Worked questions on a minibinder for a Streptomyces restriction endonuclease

The target is a restriction endonuclease from Streptomyces, or possibly one domain of it; enzymes of this family cut DNA. The binder is a minibinder of 82 residues, built mainly from three helices. Both chains are numbered sequentially from their first residue.

Target sequence: MSATGFEQACAELLARDGFRRPKRVGGAGDLGVDITVRDDEERLLIVQCKQYQSPVGSGHVQKFNGTARPHHGADLPIMIALNGFTQPAIDFAQHHQLILMGRPELKRWAHGEHLYDVLGIQSTTR

Starting binder sequence: SKLDKRKKSLKKLLKRVMKLIKKRYKGGGDDDDEDEDEKKERRRQFRNWEKFLRSLDSDIDKGQNLDTIEDLLEILEAMFKQ

Structure prediction before any mutation:
Amino acid sequence: MSATGFEQACAELLARDGFRRPKRVGGAGDLGVDITVRDDEERLLIVQCKQYQSPVGSGHVQKFNGTARPHHGADLPIMIALNGFTQPAIDFAQHHQLILMGRPELKRWAHGEHLYDVLGIQSTTR
Amino acid sequence: SKLDKRKKSLKKLLKRVMKLIKKRYKGGGDDDDEDEDEKKERRRQFRNWEKFLRSLDSDIDKGQNLDTIEDLLEILEAMFKQ
Repeated sequence: MSATGFEQACAELLARDGFRRPKRVGGAGDLGVDITVRDDEERLLIVQCKQYQSPVGSGHVQKFNGTARPHHGADLPIMIALNGFTQPAIDFAQHHQLILMGRPELKRWAHGEHLYDVLGIQSTTR
Repeated sequence: SKLDKRKKSLKKLLKRVMKLIKKRYKGGGDDDDEDEDEKKERRRQFRNWEKFLRSLDSDIDKGQNLDTIEDLLEILEAMFKQ
């Protein structure tokens, strides 16, 4: 099963929510980043999408931590996993202030809620 | 069988999702404001969705990844109903 459709869905939802300059990135040079966008406050969102059939483990989250802020300069590093995350992945993300989205958040987002409302992120212009 | 029922249910959901995507990409795209580059991009996106949904249809026939496919199709249905 191709991951391209899940990435396209996430990119469409970001565009629906008004995020600017969406870029879907791929290939070896992107260091695991799938989508980059900016909000109205010029914050950089770095998004990685995983549609693995099992929960995403801490190894993937650790790799994301090593690239999102240090390499890409992310203000909001977000990993989206269709089937959620293991507890060690959640603990690591909380310790390093990485934002994780699982299936319940995805369903709210798909239903029409703005990404920032789903994630509890403050915005002065929304 | 339970598997056959599951496959039929997923095929029905896939058809609903395809209808919603067609409505979004074909029913609203003929106004004067869309330039040629925008029309080409919209057609490209629609073809990408068709290809993706055909790959899911094939996986359903094989009985592969049915839980993940159901989750994806439910997400797509919700987003394109907006």

The site on the target combines two helical stretches with nearby loops. One stretch carries T4, G5, F6, Q8, A9, E12 and L13, and the other carries R103, L106, K107, A110 and H111. The loops add Q51, Y52, L82 and N83. The surface is therefore mixed: greasy patches at F6, L82, L106 and A110, an acid at E12, and bases at R103 and K107.

In the starting model, the binder's helix 2 lays W49 over the target's Q8, A9 and E12, and F52 against G5. Helix 3 sets L72 on F6, I75 on L106, A78 on A110 and H111, and M79 among A9, E12, L13 and A110. The binder's D71 pairs with R103, and its Y25, on helix 1, hydrogen-bonds to E12.

Every structure and every effect described here is computed from predicted models of the interface; none is measured in a laboratory. Each step edits the working design, which changes only when an edit is predicted to improve it.

Q: Does Q45A, on helix 2, improve complementarity at the interface with the target?

A: No, binding is predicted to be essentially unchanged, so the working design keeps Q45. The glutamine only grazes the target's Q8 and E12, and the alanine still brushes Q8. Trimming a side chain that makes so little contact probably costs little.

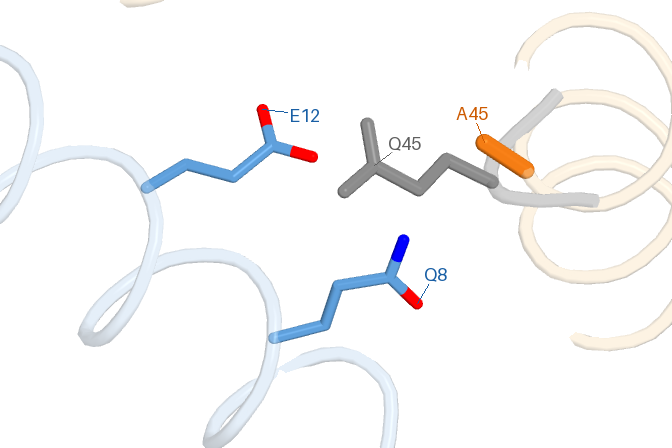
Close-up of Q45A, with the old side chain in gray, the new one in orange and the target's Q8 and E12 in blue. Dashes in these pictures mark polar contacts in a single prediction; the text counts only contacts that most of the models share.

Q: Verdict on W49Y, which swaps one aromatic residue for another on helix 2?

A: Beneficial, and by a large margin in the predictions; Y49 joins the working design. The tryptophan packs on the target's Q8, A9 and E12. The tyrosine keeps all three contacts and adds a hydrogen bond to E12. A plausible reason is that tyrosine's hydroxyl gives the acid a polar partner while the ring still covers the surface. Nearby, the binder's N48 now hydrogen-bonds to Q8, and D71 reaches K107 as well as R103.

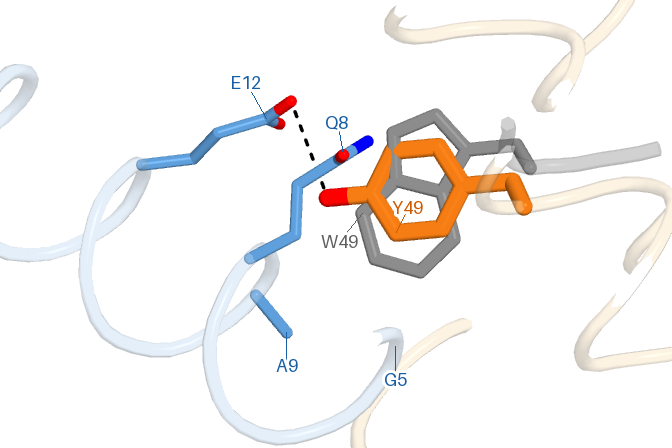
Close-up of W49Y with the target's G5, Q8, A9 and E12.

Q: Is the variant with T68Q and L72M, both on helix 3, predicted to bind the target more strongly?

A: No, it appears to bind more weakly, and T68 and L72 stay. T68 hydrogen-bonds to the target's N83; Q68 loses that bond and leans on Y52 instead. M72 touches the same F6 and L82 as L72 does. The lost hydrogen bond may matter, but the edits come together, so neither can be blamed alone.

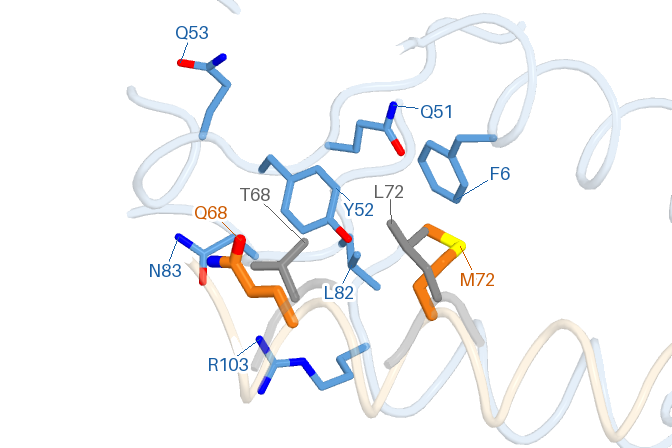
Close-up of T68Q and L72M with the target's F6, Q51, Y52, Q53, L82, N83 and R103.

Q: Do N48H, on helix 2, and F80G, on helix 3, favour binding or disfavour it?

A: They disfavour it strongly, according to the predictions, and both are dropped. Before the edits, N48 hydrogen-bonds to the target's Q8, while F80 hardly meets E12. Afterwards the model places neither new side chain reliably, so the contacts cannot explain the loss or divide it between the two edits.

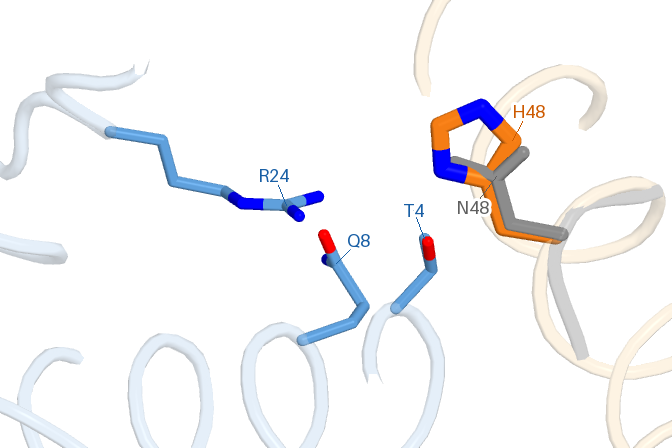
Close-up of N48H with the target's T4, Q8 and R24.

Q: What happens to binding of the target when the binder carries T68A?

A: Binding probably stays level, and the working design keeps T68. The alanine gives up the hydrogen bond to the target's N83 and only skims L82, N83 and R103. Meanwhile the binder's D71 and I75 both gain contact with K107. Those new contacts may offset the lost bond.

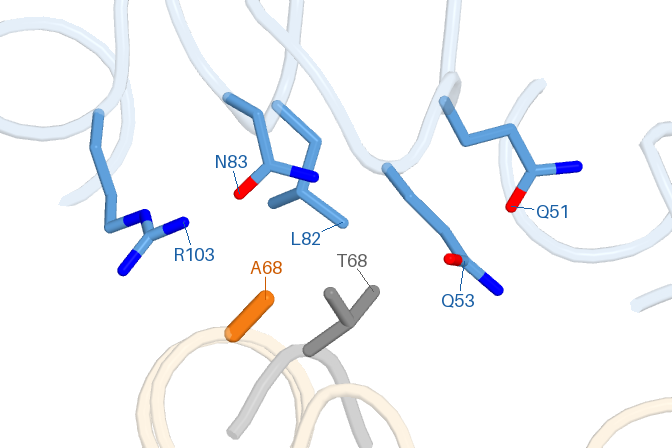
Close-up of T68A with the target's Q51, Q53, L82, N83 and R103.

Q: Does E74P, on helix 3, improve complementarity at the interface with the target?

A: No, binding is predicted to worsen greatly, so E74 remains. The glutamate forms a salt bridge with the target's K107; the proline makes no lasting contact, and the binder's D71 also loses its salt bridge to K107. Proline carries no charge and tends to disrupt a helix, which probably makes it a poor replacement here.

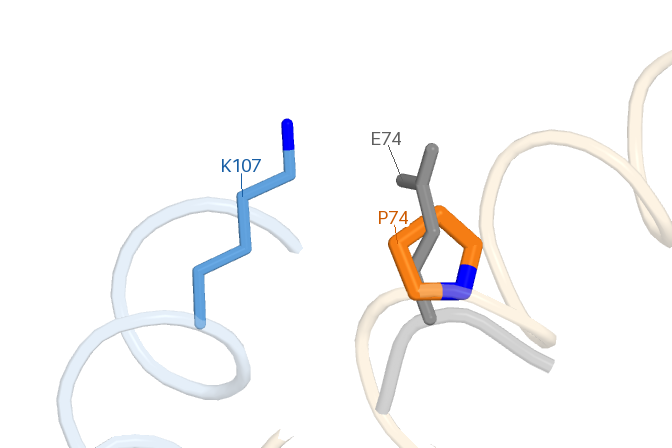
Close-up of E74P with the target's K107.

Q: Verdict on Y49L, on helix 2, together with A78V, on helix 3?

A: Detrimental, with a large predicted loss; Y49 and A78 stay. Y49 packs on the target's Q8, A9 and E12 and hydrogen-bonds to E12, while A78 packs on A110 and H111. Neither replacement is placed dependably in the model. Leucine cannot make tyrosine's hydrogen bond, which may contribute, but the pair does not show how much each edit costs.

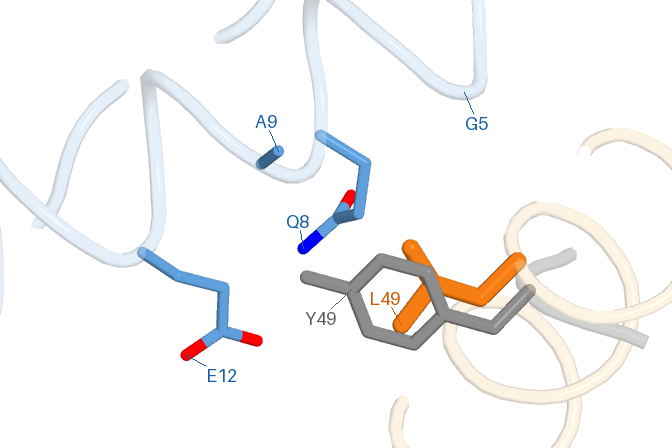
Close-up of Y49L with the target's G5, Q8, A9 and E12.

Q: Is the variant with N65D, in a loop, and L72F, on helix 3, predicted to bind the target more strongly?

A: No, it appears to bind far more weakly, and neither edit is kept. N65 both packs on and hydrogen-bonds to the target's Q53; D65 keeps only the packing. F72 still covers F6 and L82 and adds Q51, so more contact does not bring a better result. The larger ring may fit poorly, but N65D changes at the same time and the cause stays open.

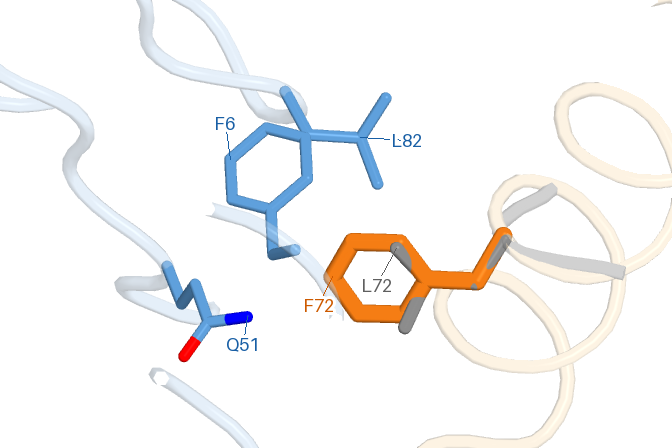
Close-up of L72F with the target's F6, Q51 and L82.

Q: Does M79E, on helix 3, favour binding or disfavour it?

A: It disfavours it strongly in the predictions, so M79 stays. The methionine packs on the target's A9, L13 and A110. The glutamate keeps A9 and L13, loses A110 and brings its negative charge close to E12. Repulsion between the two acids is a likely reason for the loss.

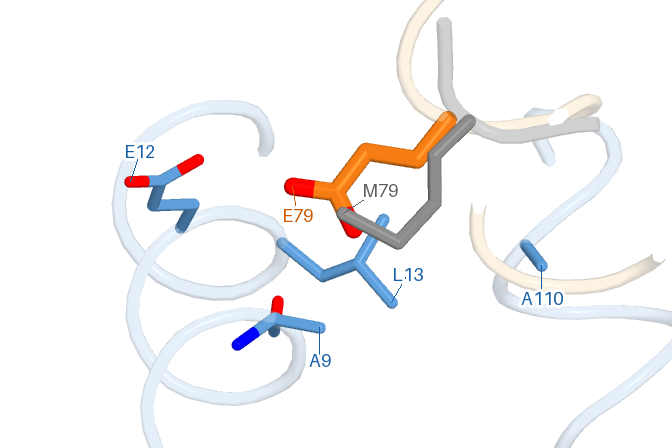
Close-up of M79E with the target's A9, E12, L13 and A110.

Q: What happens to binding of the target when the binder carries L72N?

A: Binding probably deteriorates, and by a wide margin; L72 is retained. The leucine packs on the target's F6 and L82. The asparagine gives up both for a hydrogen bond to Q51, and the binder's Y49 also loses its contact with A9. The new polar bond apparently does not repay the lost greasy packing.

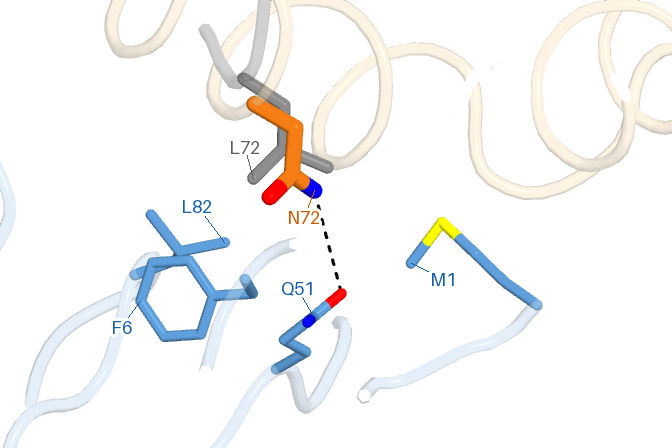
Close-up of L72N with the target's M1, F6, Q51 and L82.

Q: Does L72Q, a longer polar side chain at the same place, improve complementarity at the interface with the target?

A: No, binding is predicted to worsen greatly, and L72 stays again. Q72 still packs on the target's L82 but loses F6. Other binder residues pick up contacts, including Y49 on G5 and M79 on E12, though I75 loses A110. As this edit stands alone, the result suggests that a polar side chain suits the greasy surface at F6 poorly, even when it is long enough to reach L82.

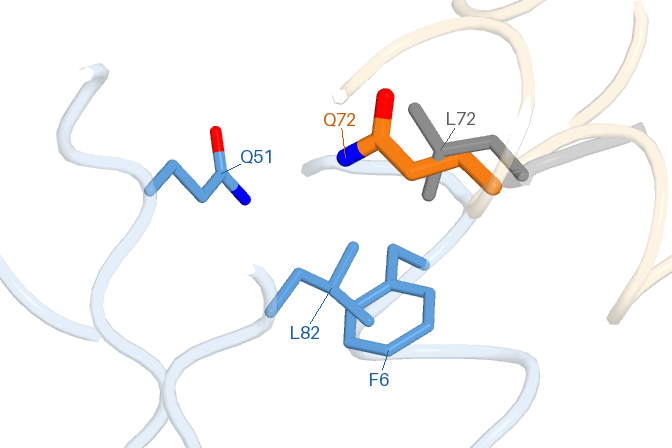
Close-up of L72Q with the target's F6, Q51 and L82.

Q: Verdict on Y49F with F52V, both on helix 2?

A: Detrimental, again with a large predicted loss; Y49 and F52 are kept. Y49 packs on the target's Q8, A9 and E12 and hydrogen-bonds to E12, while F52 packs on S2 and G5. Neither new side chain has a dependable position in the model. Phenylalanine keeps the ring but lacks the hydroxyl, so the lost bond to E12 may contribute; F52V could be equally responsible.

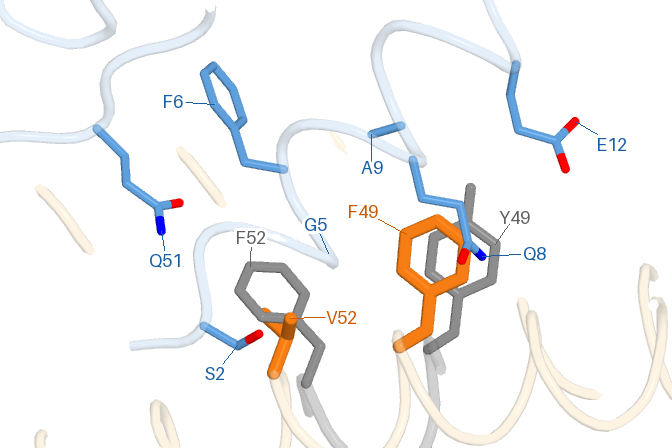
Close-up of Y49F and F52V with the target's S2, G5, F6, Q8, A9, E12 and Q51.

Q: Is the D71T variant, on helix 3, predicted to bind the target more strongly?

A: Yes, it appears to bind more strongly, and T71 joins Y49 in the working design. D71 forms salt bridges with the target's R103 and K107. T71 gives those up, but packs on R103 and hydrogen-bonds to it. The contacts do not readily explain why this exchange helps; they show only that a charge at this position is not essential in the model.

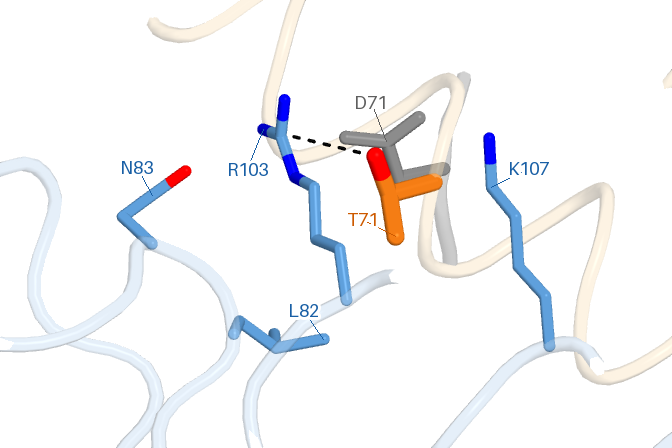
Close-up of D71T with the target's L82, N83, R103 and K107.

Q: Does M79I, on helix 3, favour binding or disfavour it?

A: It disfavours it, the predictions suggest, and M79 remains. The isoleucine touches the same target residues as the methionine: A9, L13 and A110. Elsewhere, the binder's R44 comes near the target's R24, and the two positive charges may repel each other. The contacts at position 79 itself do not account for the loss.

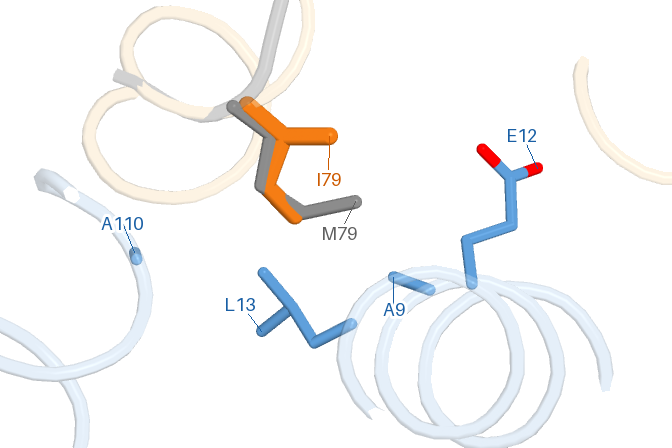
Close-up of M79I with the target's A9, E12, L13 and A110.

Q: What happens to binding of the target when the binder carries I75V, on helix 3?

A: Binding probably stays level, and I75 is kept for now. Both side chains pack on the target's L106 and A110. Valine is slightly smaller but equally greasy, which probably explains why so little changes.

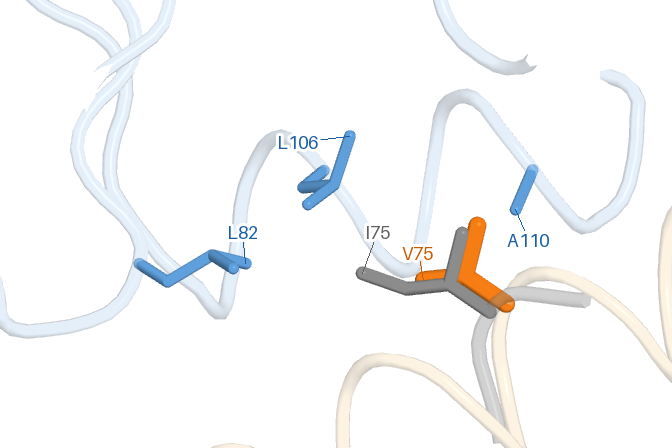
Close-up of I75V with the target's L82, L106 and A110.

Q: Does G28V, on helix 1, improve complementarity at the interface with the target?

A: No, binding is predicted to be about the same, and G28 stays. Neither the glycine nor the valine makes a lasting contact with the target. The binder's N65 gains a hydrogen bond to Q53, without a clear benefit. An edit away from the interface has little direct means of changing it.

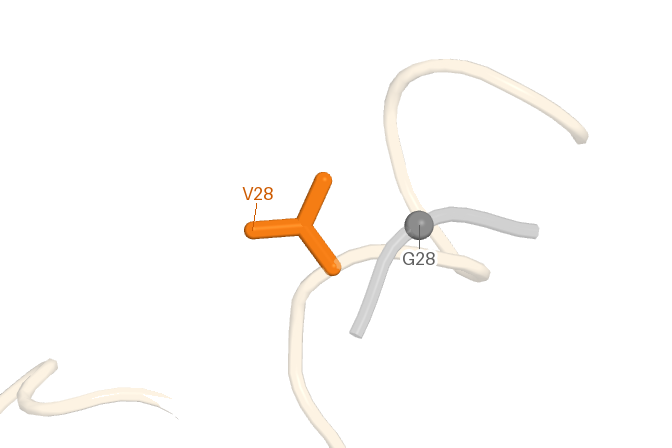
Close-up of G28V, with no target residue near enough to be drawn.

Q: Verdict on T68A and I75V made together on helix 3?

A: Beneficial in the predictions, so A68 and V75 join Y49 and T71 in the working design. T68 hydrogen-bonds to the target's Q53 and N83 and packs on L82; A68 packs on Y52 and L82. V75 keeps I75's contacts with L106 and A110. The binder's D59 now packs on and hydrogen-bonds to Y52, and F52 reaches Q51, while T71 loses its hydrogen bond to R103 and M79 loses A110. The new contacts at Y52 may help, but the gain belongs to the pair. I75V alone is level in the preceding working design, and T68A alone is level in an earlier one.

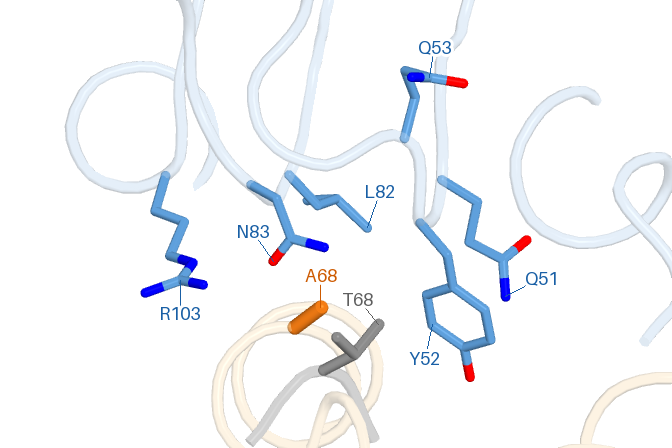
Close-up of T68A with the target's Q51, Y52, Q53, L82, N83 and R103.

Q: Is the Y25R variant, on helix 1, predicted to bind the target more strongly?

A: No, it appears comparable, and Y25 stays. The tyrosine hydrogen-bonds to the target's E12, whereas the arginine finds no lasting contact, despite a charge that could suit an acid. M79 gains contact with E12, but the binder's D67 loses its salt bridge with R103. Since Y49 also bonds to E12, the bond from Y25 may be partly redundant.

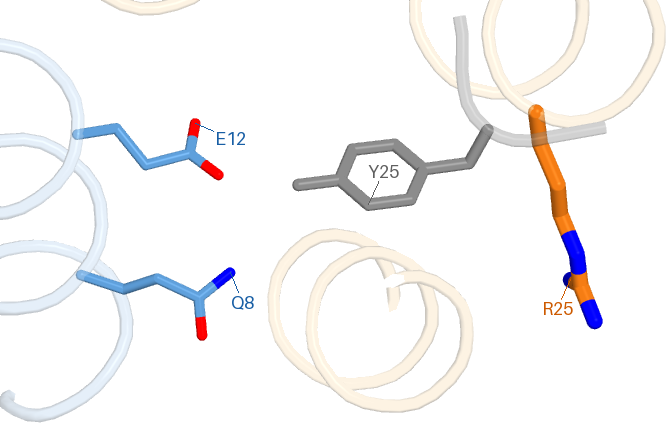
Close-up of Y25R with the target's Q8 and E12.

Q: Does D59F, on helix 2, favour binding or disfavour it?

A: It disfavours it strongly, by prediction, and D59 is kept. The aspartate packs on and hydrogen-bonds to the target's Y52; the phenylalanine leaves Y52 and packs on M1. F52 also loses Q51, and D67 loses its salt bridge with R103. The greasy ring cannot replace the aspartate's polar bond, a likely part of the loss.

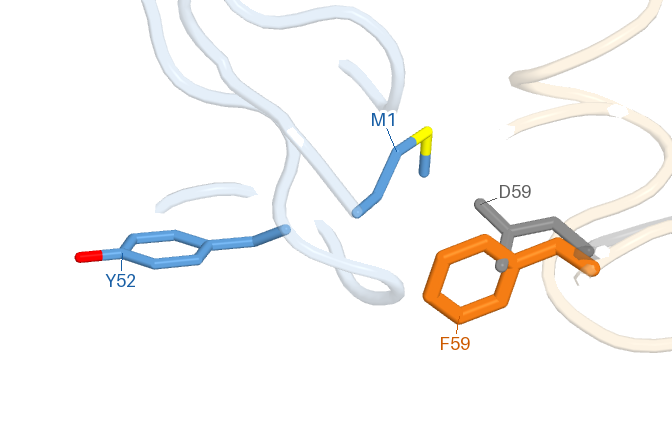
Close-up of D59F with the target's M1 and Y52.

The best design overall is thus the starting binder with W49Y, T68A, D71T and I75V. It is predicted to bind far better than the start, and its interface is modelled with confidence.

Final binder sequence: SKLDKRKKSLKKLLKRVMKLIKKRYKGGGDDDDEDEDEKKERRRQFRNYEKFLRSLDSDIDKGQNLDAIETLLEVLEAMFKQ

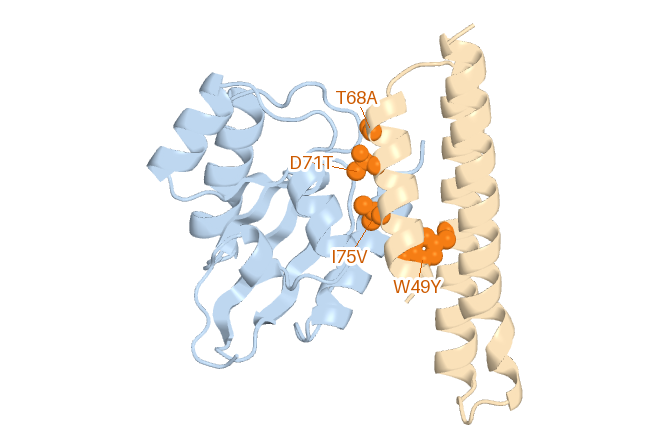
The whole final complex, with the target in pale blue, the binder in pale orange and the side chains that differ from the start as orange spheres.

What does this target want from a binder? Beside E12, the predictions favor an aromatic ring with a hydroxyl: Y49 far outperforms tryptophan, and the leucine and phenylalanine variants fare badly, though each arrives with a second edit. Against F6 and L82 they favor leucine at position 72. Asparagine and glutamine each fail there alone, while methionine and phenylalanine appear only in losing pairs. Near A9 and L13 they favor methionine at 79, with isoleucine worse and glutamate much worse.

Polar partners matter in particular places. The predictions favor E74 facing K107 and D59 facing Y52, and advise against proline at the first and phenylalanine at the second. They prefer T71 to aspartate near R103, so adding charge is not always useful. The small residues A68 and V75 do well together, beside Y52 and L82 and on L106 and A110 respectively. Positions 25, 28 and 45 tolerate the single edits tried, each in its own working design. Above all, the predictions warn against putting polar side chains on the F6 patch or another acid near E12, and against assuming that more contacts mean a better binder.